The target is the carrier domain of the nonribosomal peptide synthetase SIDD from Beauveria bassiana.

Target sequence: EPETDAEKKLAHAWQLVLASSSPVYKASSFFGLGGDSLRAMKLVSAAREQGLGLTVADIFNNPTLSAMANKSTSIS

Starting nanobody, numbered sequentially along the chain: QVQLQESGGGLVQAGGSLRLSCAASGNTFSKLIMGWYRQAPGKEREFVAAIDSGGIPIYADSVKGRFTISRDNAKNTVYLQMNSLKPEDTAVYYCASLNLGYWGQGTQVTVSS

All structures and binding effects here were computed rather than measured.

## Variant 1

Looking at I33V, I56L and L98F together, the predicted binding verdict was neutral. The binder's residue 33 in CDR1 still lay against target Asp36, and residue 98 in CDR3 against target Phe31 and Phe60. In CDR2, Leu56 added target Met41 to its existing partners, Ser37 and Leu38. These hydrophobic swaps largely reproduced the old contacts, and the starting design stayed.

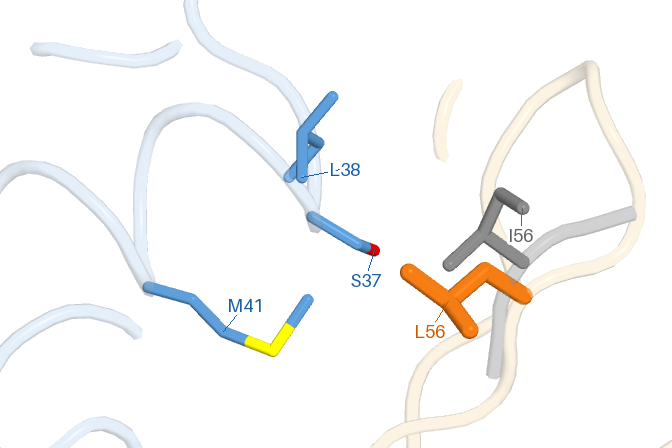
I56L beside target Ser37, Leu38 and Met41, with the old side chain gray, the new one orange and target residues blue, as in all close-ups. Throughout, dashed lines are the polar contacts of just the one model drawn; some don't hold up in repeat predictions, and the text doesn't count them.

## Variant 2

The binder with D52N and I58V was predicted to outbind the starting design. Its Asp52 in CDR2 had sat close to target Asp36, pairing two negative charges. Neutral Asn52 hydrogen-bonded to that aspartate and made a backbone hydrogen bond with Ser37. Val58, though smaller than isoleucine, still touched target Ser37, Met41, Val56 and Phe60. Relief of repulsion is the likeliest explanation, although the edits were not separated. Both were carried forward.

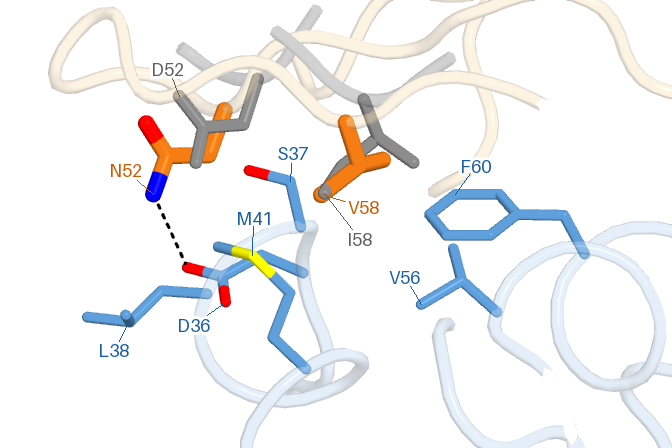
I58V and D52N with target Asp36, Ser37, Leu38, Met41, Val56 and Phe60.

## Variant 3

What N52R did, basically, was sharply reduce predicted binding. Arginine might look like a natural partner for target Asp36, but no reliable bound arrangement emerged. Asn52 had bonded to both Asp36 and Ser37 at short range, so a long side chain probably could not fit, whatever its charge.

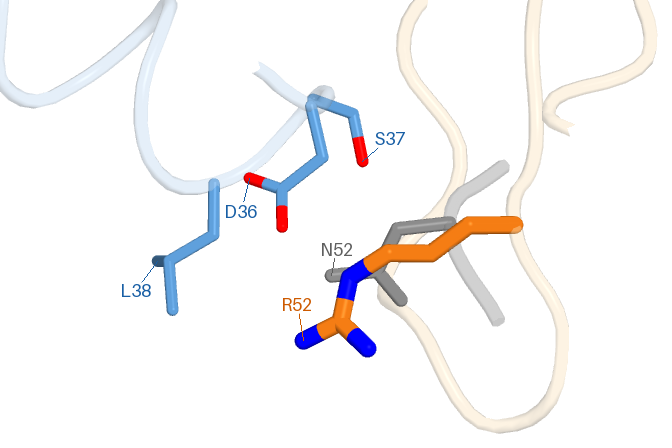
N52R with target Asp36, Ser37 and Leu38.

## Variant 4

V58R vs. the best design so far gave a large advantage in predicted binding to the existing design. The binder's Val58 had rested on a mostly hydrophobic patch formed by target Met41, Val56 and Phe60. The variant could not be placed with confidence, plausibly because burying a bulky, charged group there is costly.

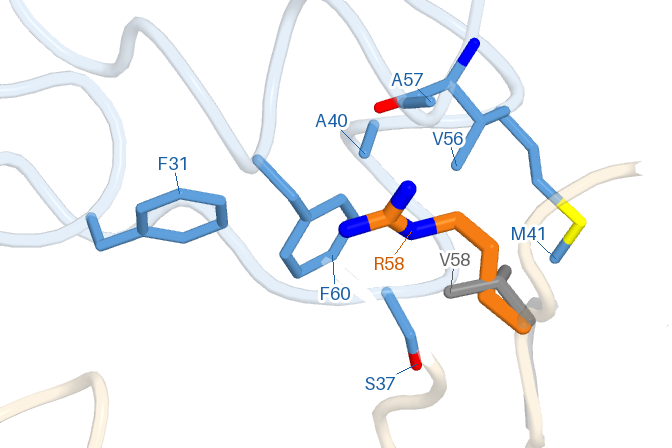
V58R, laid onto the earlier design's pose, with target Phe31, Ser37, Ala40, Met41, Val56, Ala57 and Phe60.

## Variant 5

Seemingly, the N52T and I56M variant's predicted affinity was far lower than that of the best design so far. Threonine lacks the amide with which Asn52 reached target Asp36. Methionine replaced Ile56, which had touched target Leu38 and made a backbone hydrogen bond with Ser37. With no dependable model of the complex, either edit could have been responsible.

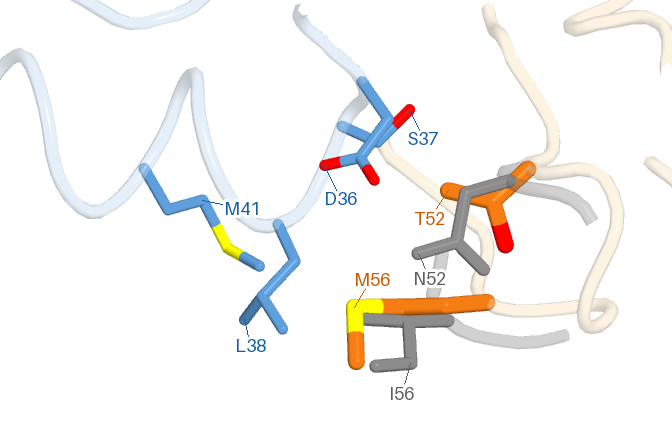
N52T and I56M with target Asp36, Ser37, Leu38 and Met41.

## Variant 6

Looking at I33Y, A50W and L98W, the predicted binding verdict was strongly unfavorable. The binder's Ile33 had touched target Asp36, Ala50 in CDR2 had touched Phe60, and Leu98 had met both Phe31 and Phe60. Three large aromatics probably overcrowded these sites, though the binding geometry was too uncertain to show where.

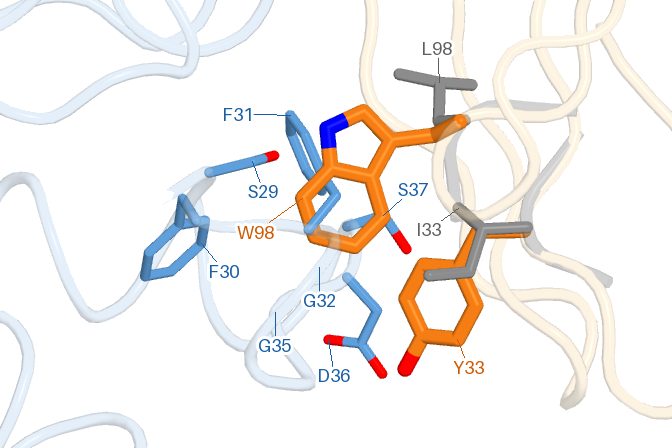
L98W and I33Y, laid onto the earlier design's pose, with target Ser29, Phe30, Phe31, Gly32, Gly35, Asp36 and Ser37.

## Variant 7

The binder with T28S, I33M and V58L underperformed the best design so far in predicted binding. Its residue 28 in CDR1 made no consistent contact either way. Met33 reached beyond target Asp36 to Phe31, Ser37 and Phe60, but Leu58 lost Met41. Elsewhere, the binder's Asn52 let go of Asp36, and framework Phe47 came off target Ala57. Those losses apparently outweighed methionine's extra reach.

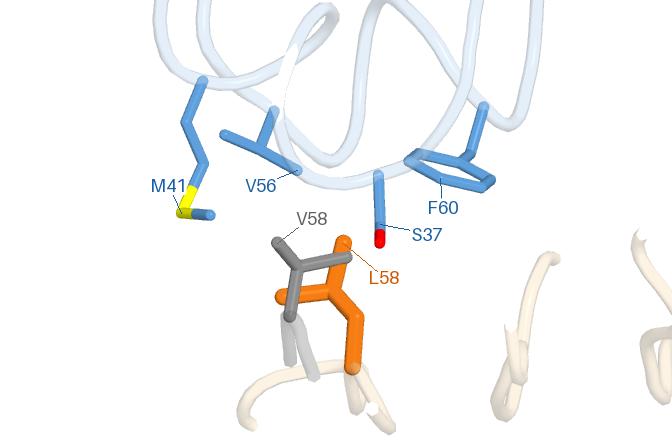
V58L with target Ser37, Met41, Val56 and Phe60.

## Variant 8

What I51L and L98W did was cut predicted binding severely, leaving no trustworthy complex. The binder's Ile51 in CDR2 had only grazed target Ser37, whereas Leu98 had lain against Phe31 and Phe60. Tryptophan may be too large there, although phenylalanine fitted in variant 1. An indirect effect of Leu51 on the loop is also possible.

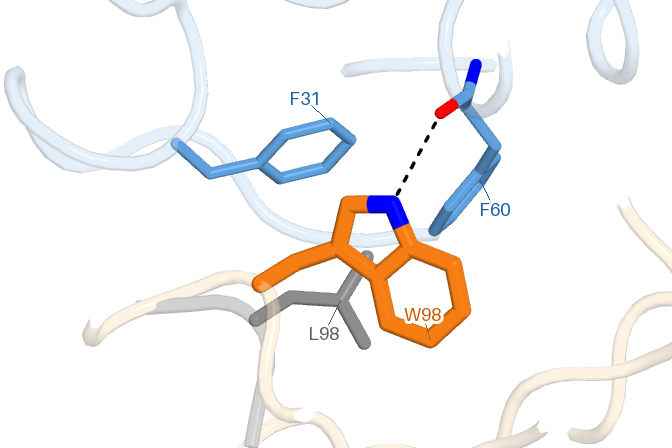
L98W with target Phe31 and Phe60.

## Variant 9

L98R vs. the best design so far was about a tie in predicted binding. Arg98 kept the contact with target Phe31, reached Pro63, and traded packing against Phe60 for a hydrogen bond to its backbone. Unlike position 58, this site apparently left room for a charged tip to find a partner. Leucine was retained.

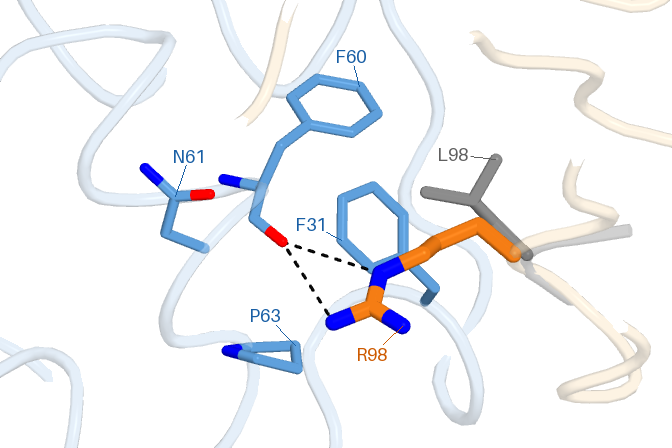
L98R with target Phe31, Phe60, Asn61 and Pro63.

## Variant 10

Seemingly, the P57V and V58M variant's predicted affinity was lower than that of the best design so far. Pro57 in CDR2 had only brushed target Met41, while Val58 had covered the hydrophobic patch. The new placement was uncertain, so I can only suggest that the longer methionine fitted poorly or that losing proline altered the loop.

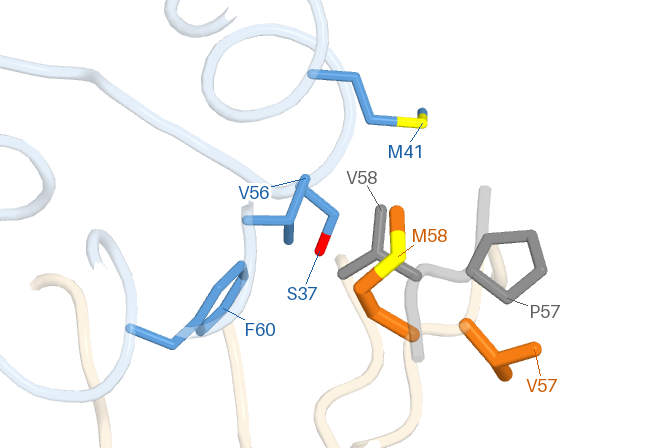
V58M and P57V with target Ser37, Met41, Val56 and Phe60.

## Variant 11

Looking at L98P, the predicted binding verdict was favorable. Pro98 touched target Phe31 and Phe60 just as leucine had, and the binder's Ile33 and Asn99 now also met Phe31. Proline is compact and restricts the backbone, so it may have settled CDR3 and let its neighbors approach the aromatic ring. The edit was carried forward.

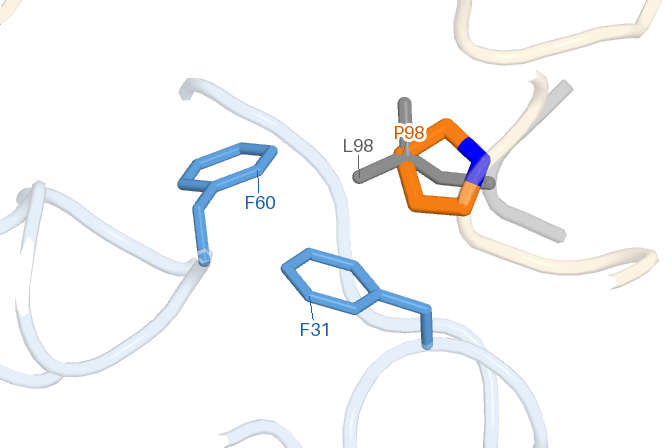
L98P with target Phe31 and Phe60.

## Variant 12

The binder with A50S and N99M fell far short of the best design so far in predicted binding, and had no convincing docked position. Serine put a hydroxyl where Ala50 had met target Phe60, and methionine removed the amide of Asn99 in CDR3, beside Phe31. Burying a polar group against an aromatic ring could be costly, but neither edit was tested alone.

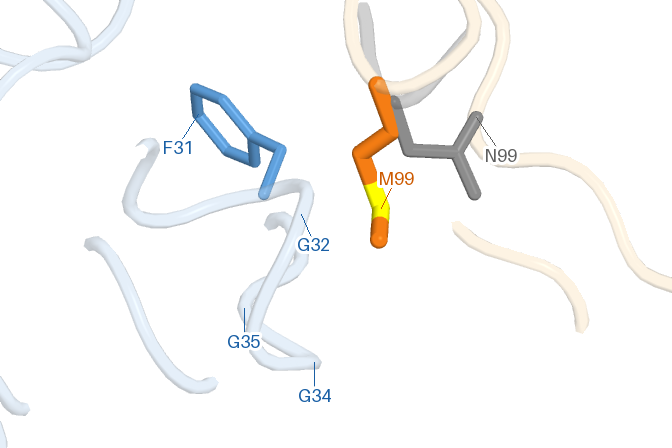
N99M, laid onto the earlier design's pose, with target Phe31, Gly32, Gly34 and Gly35.

## Variant 13

What A50G, I51V and V58L did, basically, was greatly weaken predicted binding. Glycine removed the methyl group that touched target Phe60, valine shortened a residue at the fringe of Ser37, and leucine reshaped the contact with the hydrophobic patch. No reliable complex emerged to tell these apart, though position 50 had now been changed in three variants that fared badly.

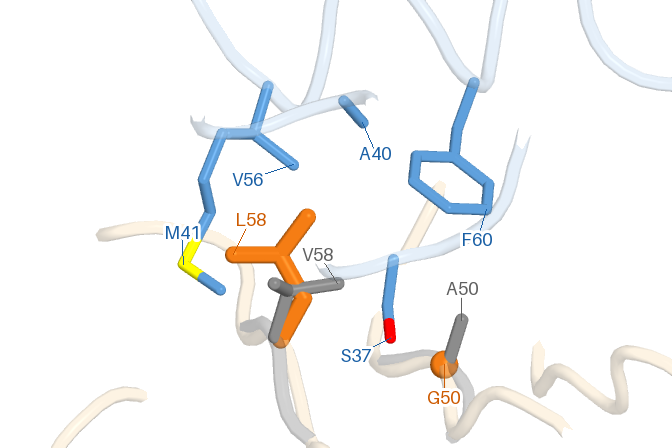
V58L and A50G, laid onto the earlier design's pose, with target Ser37, Ala40, Met41, Val56 and Phe60.

## Variant 14

I33M and I56T vs. the best design so far gave the advantage in predicted binding to the variant. Ile33 had touched target Phe31 and Asp36, and flexible Met33 added Ser37 and Phe60. Thr56 kept the backbone hydrogen bond with Ser37 but gave up Leu38. In CDR3, Pro98 lost Phe60, while Asn99 exchanged packing on Phe31 for hydrogen bonds to the backbones of target Phe31 and Gly35.

Methionine had shown the same reach in variant 7, which suggests that its companion edits caused that setback. Both edits were kept, with their separate contributions unknown.

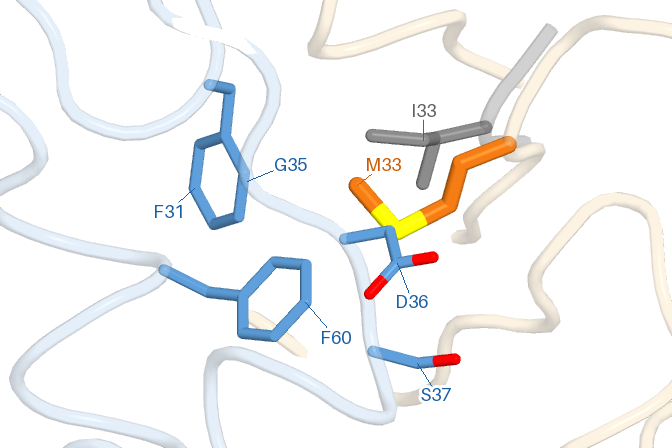
I33M with target Phe31, Gly35, Asp36, Ser37 and Phe60.

## Variant 15

Seemingly, the M33S, N52Y and T56V variant's predicted affinity was much lower than that of the best design so far. Serine lacks methionine's reach toward target Phe31 and Phe60, tyrosine put a large ring where Asn52 had bonded to Asp36, and valine removed a hydroxyl near Ser37. The complex could not be modelled confidently, and any of these could have contributed.

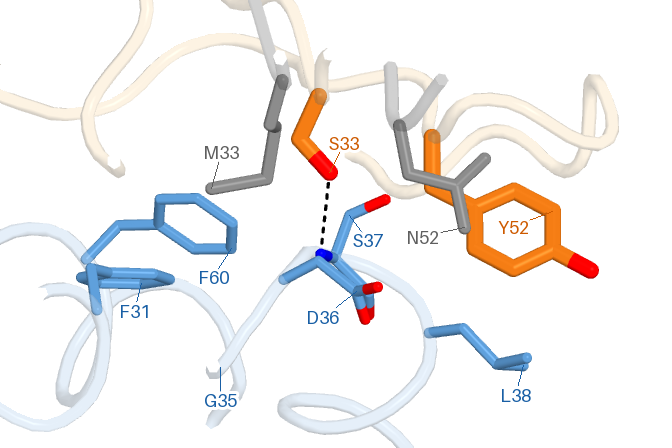
M33S and N52Y with target Phe31, Gly35, Asp36, Ser37, Leu38 and Phe60.

## Variant 16

Looking at N52D and V58L, the predicted binding verdict was heavily unfavorable. Asp52 again placed a negative charge beside target Asp36 and lost both of asparagine's hydrogen bonds. The binder's Thr56 also lost its backbone bond with Ser37. Leu58 kept all of valine's partners, so the contacts point toward repulsion at position 52, mirroring variant 2, without clearing leucine.

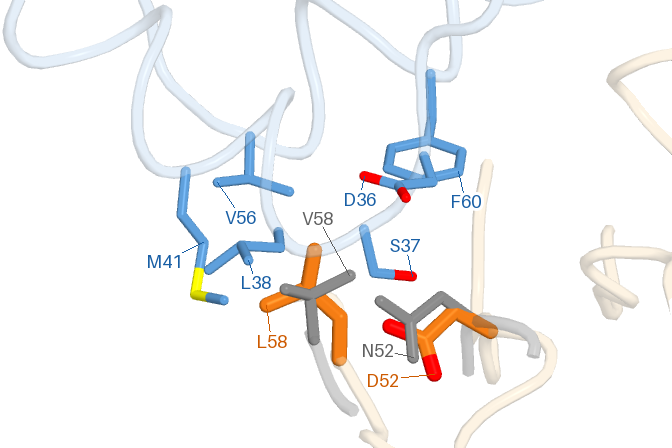
V58L and N52D with target Asp36, Ser37, Leu38, Met41, Val56 and Phe60.

## Variant 17

The binder with I51L and V58M was predicted to underperform the best design so far by a wide margin. Leu51 lost the faint contact with target Ser37, and Met58 no longer touched Phe60. Asn52, though unedited, lost its hold on Asp36 and its backbone bond with Ser37. The edits probably shifted CDR2 enough to disturb this polar anchor.

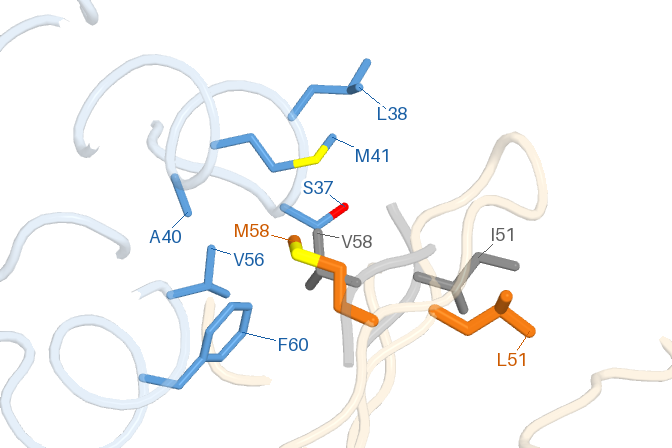
V58M and I51L with target Ser37, Leu38, Ala40, Met41, Val56 and Phe60.

## Variant 18

What G54R did, basically, was leave predicted binding about as it was. Neither glycine nor arginine at this CDR2 position made lasting contact with the target, so the new charge presumably faced solvent. The edit was not adopted.

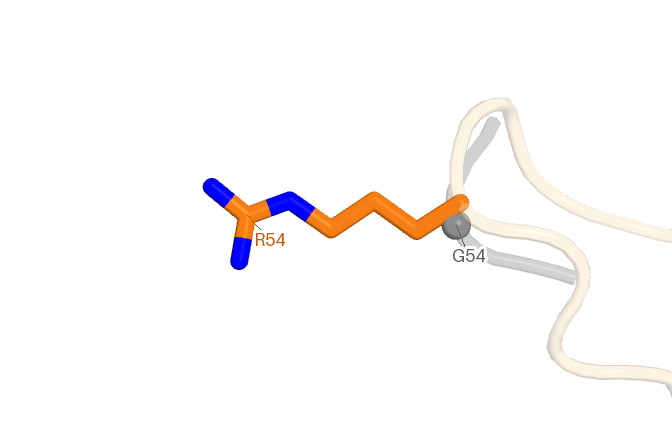
G54R, with no target residue close enough to be drawn.

## Variant 19

G54R, P57I and N99Q vs. the best design so far gave the variant the advantage in predicted binding. Arg54 again stayed clear of the target, and Ile57 lost proline's slight touch on Met41. Gln99, one methylene longer than asparagine, kept the hydrogen bond to the backbone of target Gly35 and packed against Phe31 instead of bonding to its backbone.

Since G54R alone was neutral, the gain probably involved Gln99 or an indirect effect of Ile57, but the contacts do not settle it. All three edits were kept.

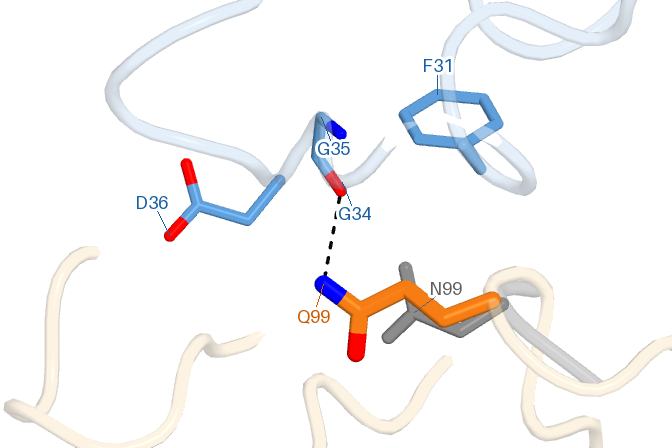
N99Q with target Phe31, Gly34, Gly35 and Asp36.

## The final design

Variant 19 was the best overall, with a confidently modelled interface and far better predicted binding than the start. It carried I33M, D52N, G54R, I56T, P57I, I58V, L98P and N99Q.

Final sequence: QVQLQESGGGLVQAGGSLRLSCAASGNTFSKLMMGWYRQAPGKEREFVAAINSRGTIVYADSVKGRFTISRDNAKNTVYLQMNSLKPEDTAVYYCASPQLGYWGQGTQVTVSS

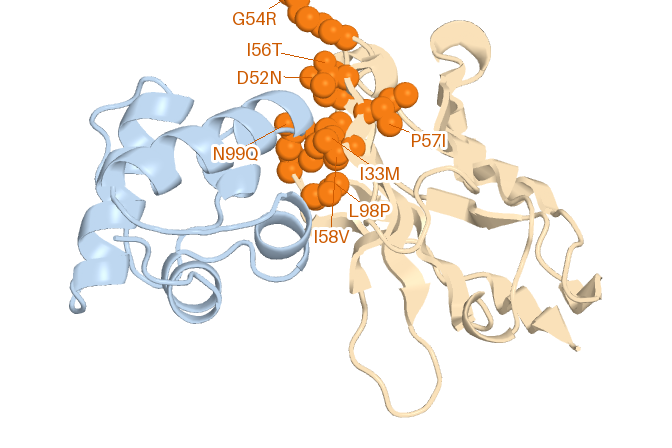
The whole final complex, with the target pale blue, the binder pale orange and side chains that differ from the start as orange spheres.

## What this target wants

The predictions favor close-fitting nonpolar cover for target Phe60, Phe31, Met41 and Val56. On the binder, that meant a small Ala50, a compact, beta-branched Val58, a flexible Met33 spanning both phenylalanines, and Pro98 against Phe31. The unedited framework took part too: Tyr37 packed on Phe60 and bonded to its backbone, while Phe47 covered Ala57 and Phe60 and made a backbone hydrogen bond with Asn61.

Around target Gly35, Asp36 and Ser37, they favor neutral hydrogen-bonding residues. Asn52 was the clearest case, supported by Thr56, which made a backbone bond with Ser37 and touched Leu38 in the final model, and by Gln99 reaching the Gly35 backbone.

They disfavor a negative charge or a bulky side chain at binder position 52, and arginine at 58. Every variant with leucine or methionine at 58, tryptophan at 98, or a change at 50 or 51 also had weaker predicted binding, although those edits always came with others. Arginine was tolerated at 54 and 98, where it could apparently stay exposed or find a partner, but brought no predicted gain by itself.